The starting design is a 65-residue minibinder whose three helices lie against a bacterial uroporphyrin-III C-methyltransferase, mostly along its surface loops. Every structure and binding outcome described here is a computed prediction, with no experimental measurement behind it.

Target sequence: MDIQIKRIYEDVTKIDGFRVLVDRIWPRGVSKEDAKLDEWMKEIAPSTELRKWFDHKEERFDSFVKKYNEELKNHSDLVEKLLETAKDKRLTLLYGAKDEKNNQAVVLKTYLENN

Starting design: QNFPEPKNAQETVDLMKAAHDAYMNKLKNGEKVSKRLLDYYDRLAEKLEDEYPDHVDEAADLIEQ

The binder's helix 1 meets the target's W26, G29 and S31. Helix 2 gathers around the target's R28 and continues past I25 to R51 and K52. Helix 3 rests on the target's W26 and W40 and pairs acidic side chains with its R24 and K42. Each variant carries a substitution in the binder and is compared with the working design, the best one found up to that point.

The prediction flags A45M, in helix 2, as probably looser than the working design. The binder's alanine sits against the target's I25, whereas with methionine the complex has no reliable pose. The longer side chain may not fit, though no contacts are available to confirm this. A45 stays.

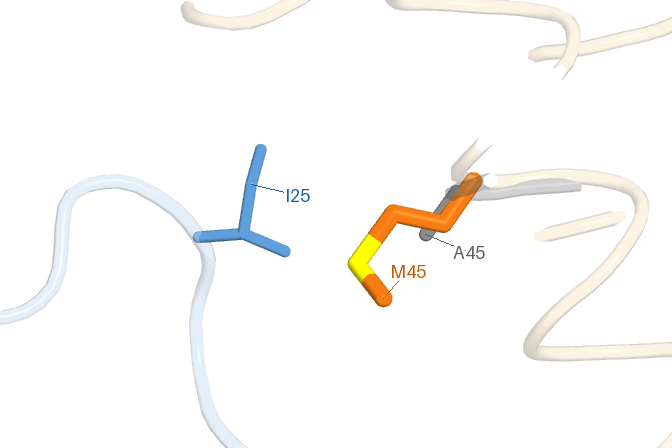
A45M beside the target's I25, with the old side chain in gray, the new one in orange and the target's residues in blue. Here and below, any dashes link polar atoms that lie close in one sampled model; the description keeps to bonds found in a majority of the models.

With H20F, in helix 1, the modelled interaction is greatly reinforced. Histidine lies against the target's W26, and phenylalanine keeps that contact while also reaching its K32. A fully nonpolar ring plausibly suits both the tryptophan and the hydrocarbon stretch of the lysine, and it costs less to remove from water. F20 enters the working design.

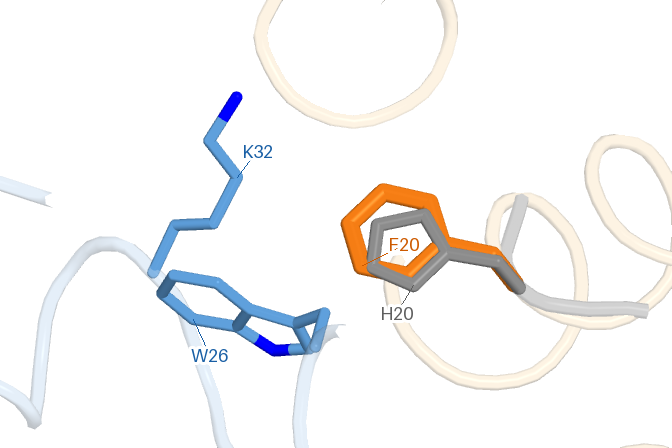
H20F with the target's W26 and K32.

In terms of predicted binding, D57R in helix 3 is a long step backward. Aspartate forms a salt bridge with the target's R24, while arginine pairs with its E43 instead, and the binder's Y23 picks up a contact with the target's R28. These new contacts evidently do not compensate, perhaps because a long, positive side chain is unwelcome near R24. D57 is kept.

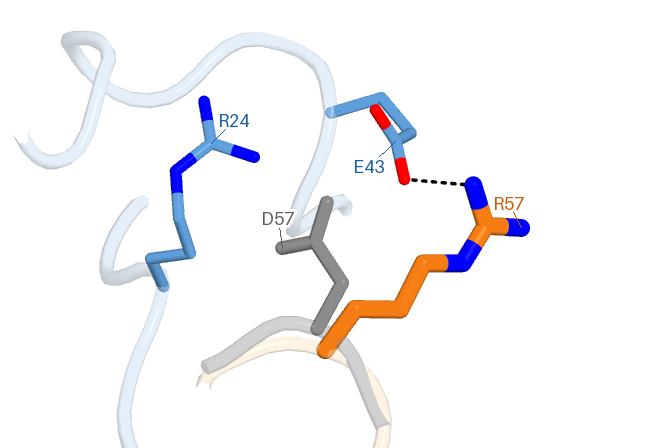
D57R with the target's R24 and E43.

Relative to the working design, M24Q in helix 1 is predicted to favor complex formation. Methionine rests on the target's S31 and K32. Glutamine does so too, and adds hydrogen bonds to the backbone of V30 and K32, while the binder's E49 gains a backbone hydrogen bond with the target's K52. An amide of similar reach can satisfy exposed loop backbone as methionine cannot, which probably explains the gain. Q24 is carried forward.

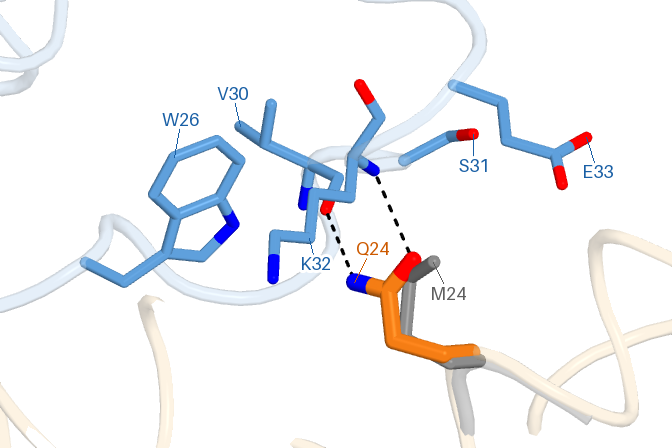
M24Q with the target's W26, V30, S31, K32 and E33.

The D57S variant looks, in the model, like neither a better nor a worse binder than the working design. The salt bridge to the target's R24 disappears, and serine finds no lasting partner. That bridge therefore seems dispensable, and the earlier penalty more likely came from introducing arginine than from removing aspartate. The working design retains D57.

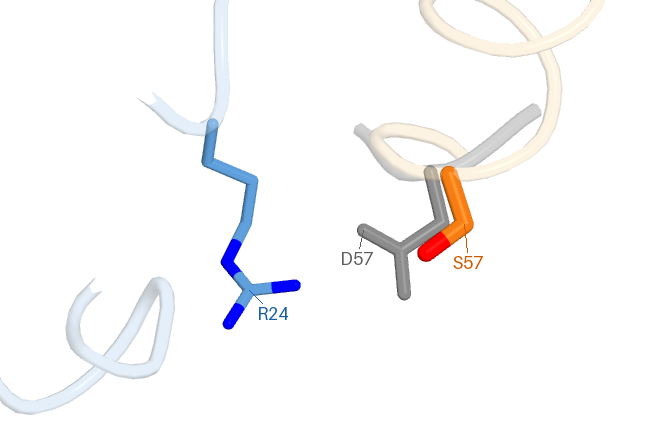
D57S with the target's R24.

V56T, in helix 3, is predicted to bind more loosely than the working design. Valine nestles against the target's R24 and I25, but threonine holds only I25. The target's I25 also loses the binder's A45 and gains its M16. Threonine has nearly the shape of valine, with a hydroxyl replacing a methyl, so the result suggests that this spot prefers a nonpolar surface. V56 remains.

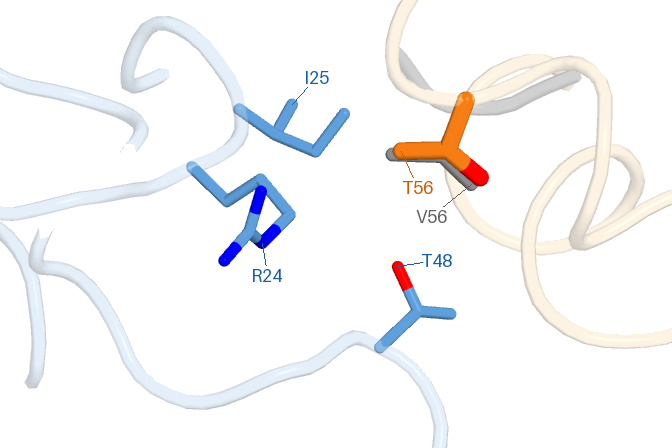
V56T with the target's R24, I25 and T48.

A45V undermines the predicted interaction. Valine still touches the target's I25, as alanine does, but the binder's E49 no longer reaches that residue. Together with the methionine result, this suggests little spare room here, and a β-branched residue is also less comfortable in a helix. Alanine is retained.

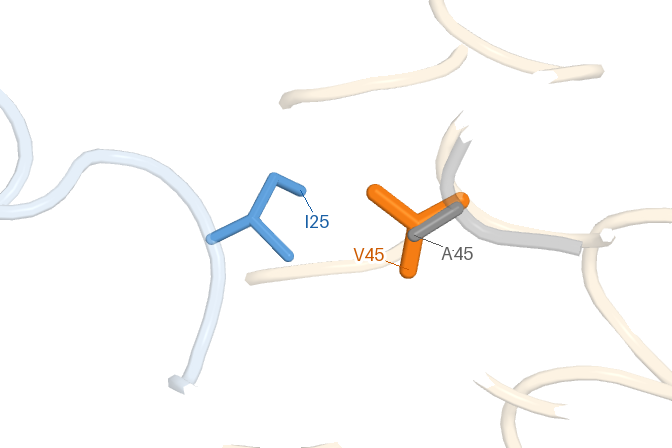
A45V with the target's I25.

For computed binding, D50S in helix 2 is neither a gain nor a loss. The backbone hydrogen bond between D50 and the target's K52 gives way to a glancing contact, and the one from the binder's E49 goes as well. These bonds appear to contribute little, and D50 stays in place.

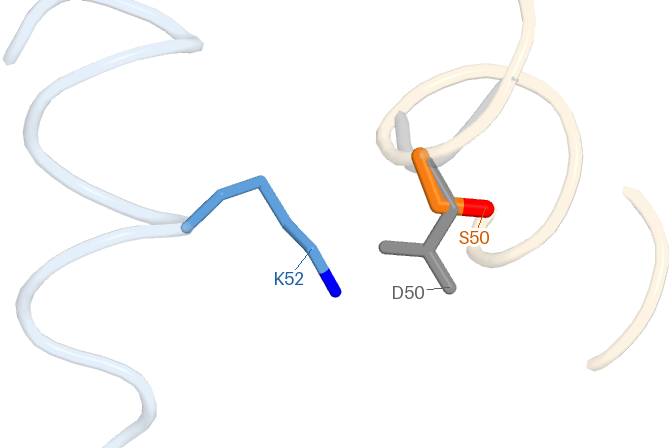
D50S with the target's K52.

Compared with the working design, M16Y in helix 1 seems to leave modelled complex formation unaffected. Methionine only grazes the target's I25, and tyrosine only grazes I25 and W26. Elsewhere, the binder's Y23 and L38 gain hydrogen bonds with the target's W26 and R28, respectively, while A45 loses touch with I25. The larger ring seems too peripheral to help, and it is not adopted.

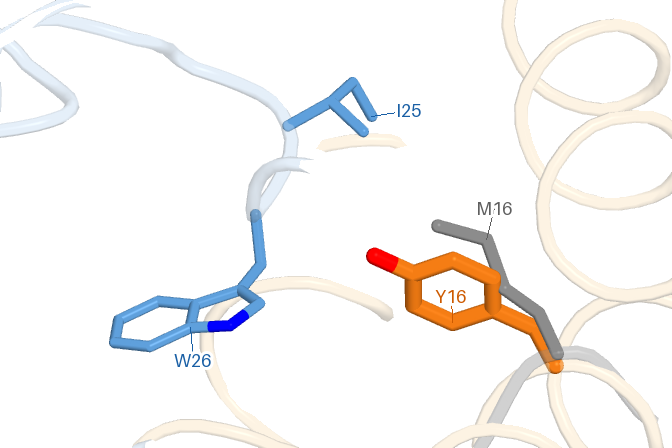
M16Y with the target's I25 and W26.

The Y41I variant, altered in helix 2, looks like a much worse binder in the prediction. Tyrosine hydrogen-bonds to the backbone of the target's W26 and lies against R28, whereas isoleucine makes no stable contact. The effects spread: the binder's V56 and I63 lose the target's I25 and W26, and its Y23 trades a backbone hydrogen bond at P27 for one at V30. Isoleucine lacks both the reach and the hydroxyl of tyrosine, which may help seat the whole loop. Y41 is kept.

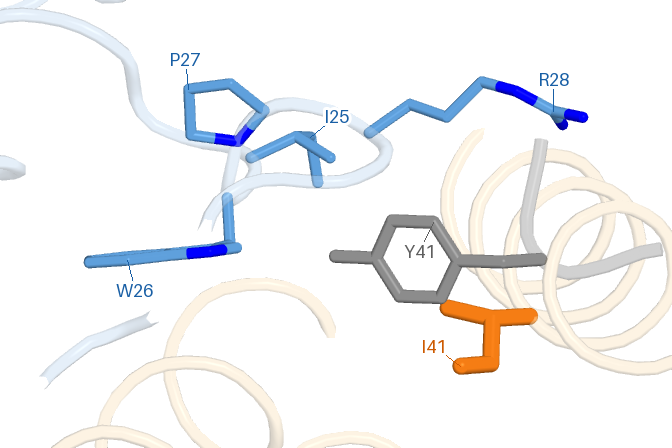
Y41I with the target's I25, W26, P27 and R28.

The model flags Y23E, in helix 1, as probably tighter than the working design. Tyrosine rests on the target's G29 and hydrogen-bonds to the backbone of P27 and G29, and glutamate keeps only the bond to G29. Meanwhile, the binder's Y41 settles onto the target's W26, and D50 forms a salt bridge with its K52. The local contacts alone do not explain the gain, which may come from better seating elsewhere or from added negative charge near a basic surface. E23 joins the working design.

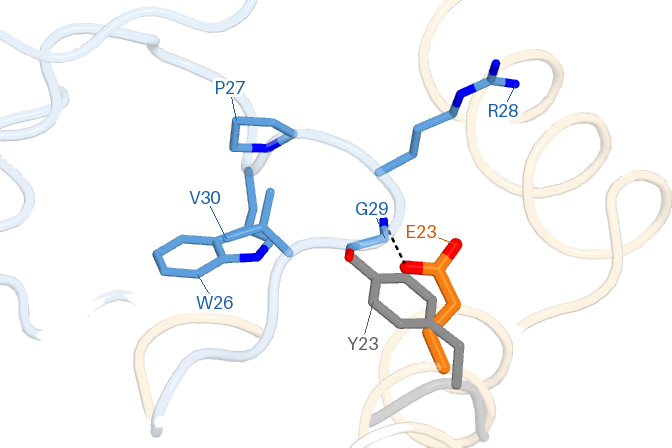
Y23E with the target's W26, P27, R28, G29 and V30.

With L27I, in helix 1, the computed interaction is essentially undisturbed. Both isomers lie against the target's S31, although the binder's Q24 stops leaning on the target's K32. The exact branching seems to matter little here, and L27 stays.

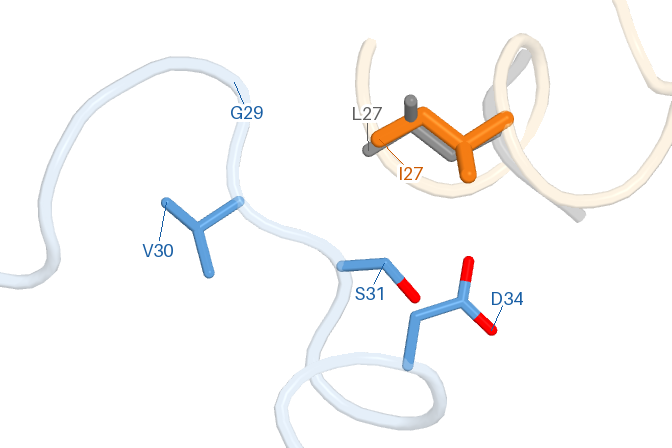
L27I with the target's G29, V30, S31 and D34.

In terms of expected binding, Q24H is a major setback. Glutamine hydrogen-bonds to the backbone of the target's V30 and K32 and leans on K32, but histidine keeps no persistent contact. Polarity alone is apparently not enough. Methionine and glutamine, both flexible, reach this loop, whereas the rigid ring probably cannot adopt a suitable geometry. Q24 remains.

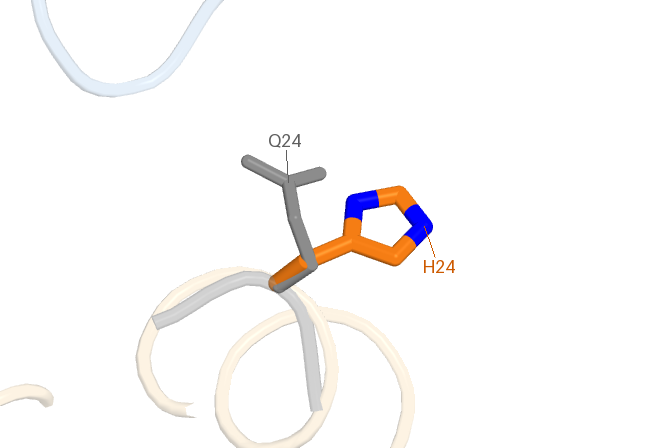
Q24H, with the old binder laid onto the new pose and no target residue close enough to be drawn.

Relative to the working design, D61E in helix 3 is predicted to leave complex formation unchanged. Aspartate bridges to the target's K42 but also sits near the like-charged E43, while glutamate only brushes K42. Losing an attraction and a repulsion together may roughly cancel out. D61 is retained.

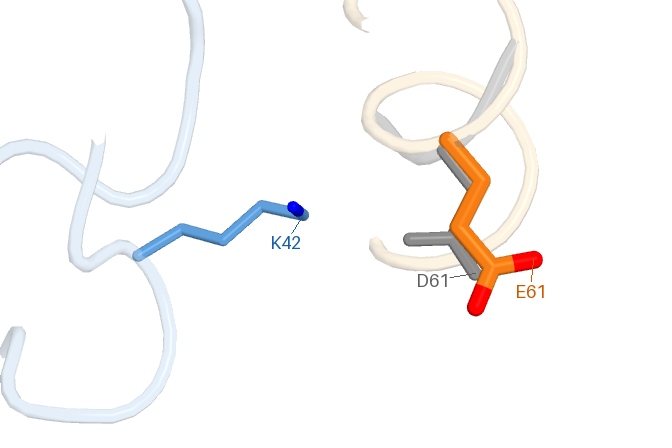
D61E with the target's K42.

The E64Q variant, altered in helix 3, is modelled as about as good a binder as the working design. The salt bridge to the target's K42 becomes an uncharged contact, and a hydrogen bond to the backbone of W40 appears. Packing on the target's W40 and the backbone hydrogen bond with its K32 both persist. One polar interaction seems to stand in for another, and E64 stays.

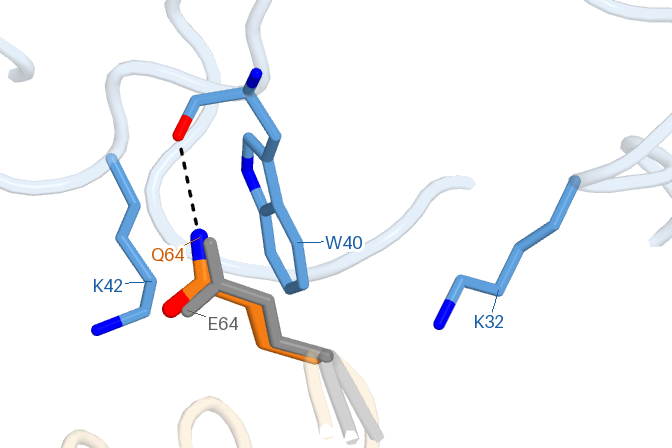
E64Q with the target's K32, W40 and K42.

L27S is flagged as probably indistinguishable from the working design in predicted binding. Serine scarcely reaches the target's S31, where leucine rests, and the binder's Q24 again loses its packing against the target's K32. Since even a small polar residue is tolerated, position 27 probably contributes little. Leucine is kept.

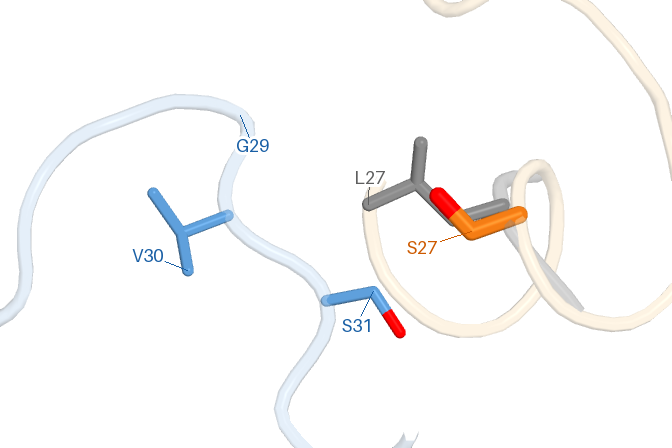
L27S with the target's G29, V30 and S31.

Y41E severely undermines the modelled interaction. Glutamate still touches the target's R28, but gives up both the packing on W26 and the hydrogen bond to its backbone. The binder's D39 also loses its salt bridge to R28. Offering that arginine another acid does not replace tyrosine, and neither replacement tried preserves the hold on W26, which appears important. Y41 remains.

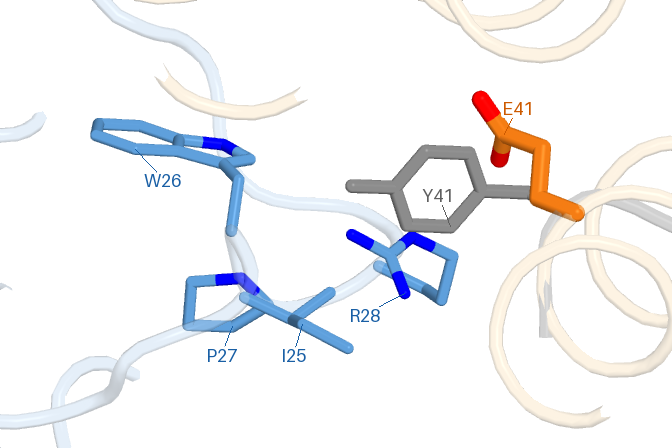
Y41E with the target's I25, W26, P27 and R28.

For predicted binding, E64K is neither an advance nor a retreat. Like glutamine, lysine gives up the salt bridge to the target's K42 but still lies against K42 and W40, hydrogen-bonds to the W40 backbone and keeps the backbone bond with K32. The binder's V56 also gains contact with the target's T48. With negative, neutral and positive side chains faring alike, charge seems unimportant here. E64 is left as it is.

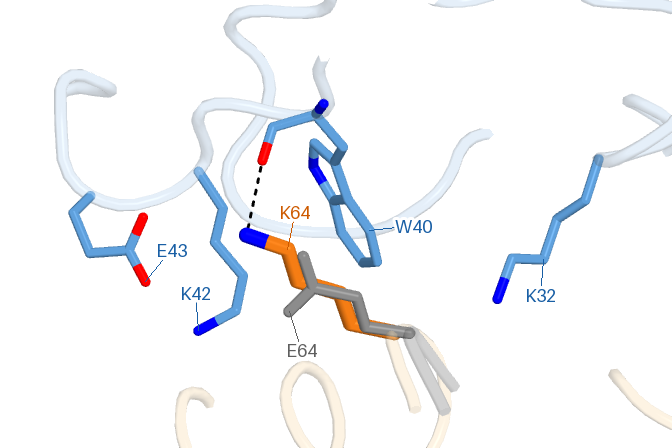
E64K with the target's K32, W40, K42 and E43.

The best design overall is H20F+Y23E+M24Q, with every retained substitution in helix 1. It is predicted to bind far better than the starting design, and its interface is modelled with confidence.

Final design: QNFPEPKNAQETVDLMKAAFDAEQNKLKNGEKVSKRLLDYYDRLAEKLEDEYPDHVDEAADLIEQ

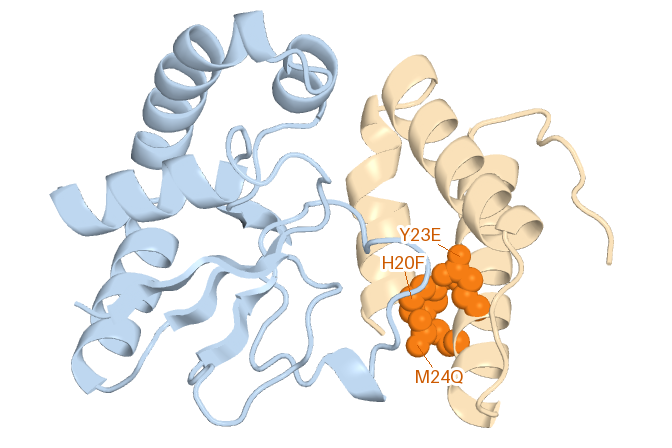
The whole final complex, with the target in pale blue, the binder in pale orange and the side chains that differ from the start as orange spheres.

Against this target, the predictions favor a close fit to the loop running from R24 to K32. The binder does best with phenylalanine at position 20 against the target's W26 and K32, glutamine at 24 to hydrogen-bond with the V30 and K32 backbone, and tyrosine at 41 to engage W26 and R28. Glutamate is preferred to tyrosine at 23, for less certain reasons. Next to the target's I25, the predictions favor a small alanine at 45 and a nonpolar valine at 56. The binder's L38, D39, D42, E49, A60 and I63 also line the interface, but their preferences are untested.

Binder positions 16, 27, 50, 61 and 64 tolerate the substitutions tried, and the salt bridges from 57, 61 and 64 each appear expendable. The changes to avoid, according to the predictions, are replacing Y41, enlarging A45, making V56 polar, and placing histidine at 24 or arginine at 57.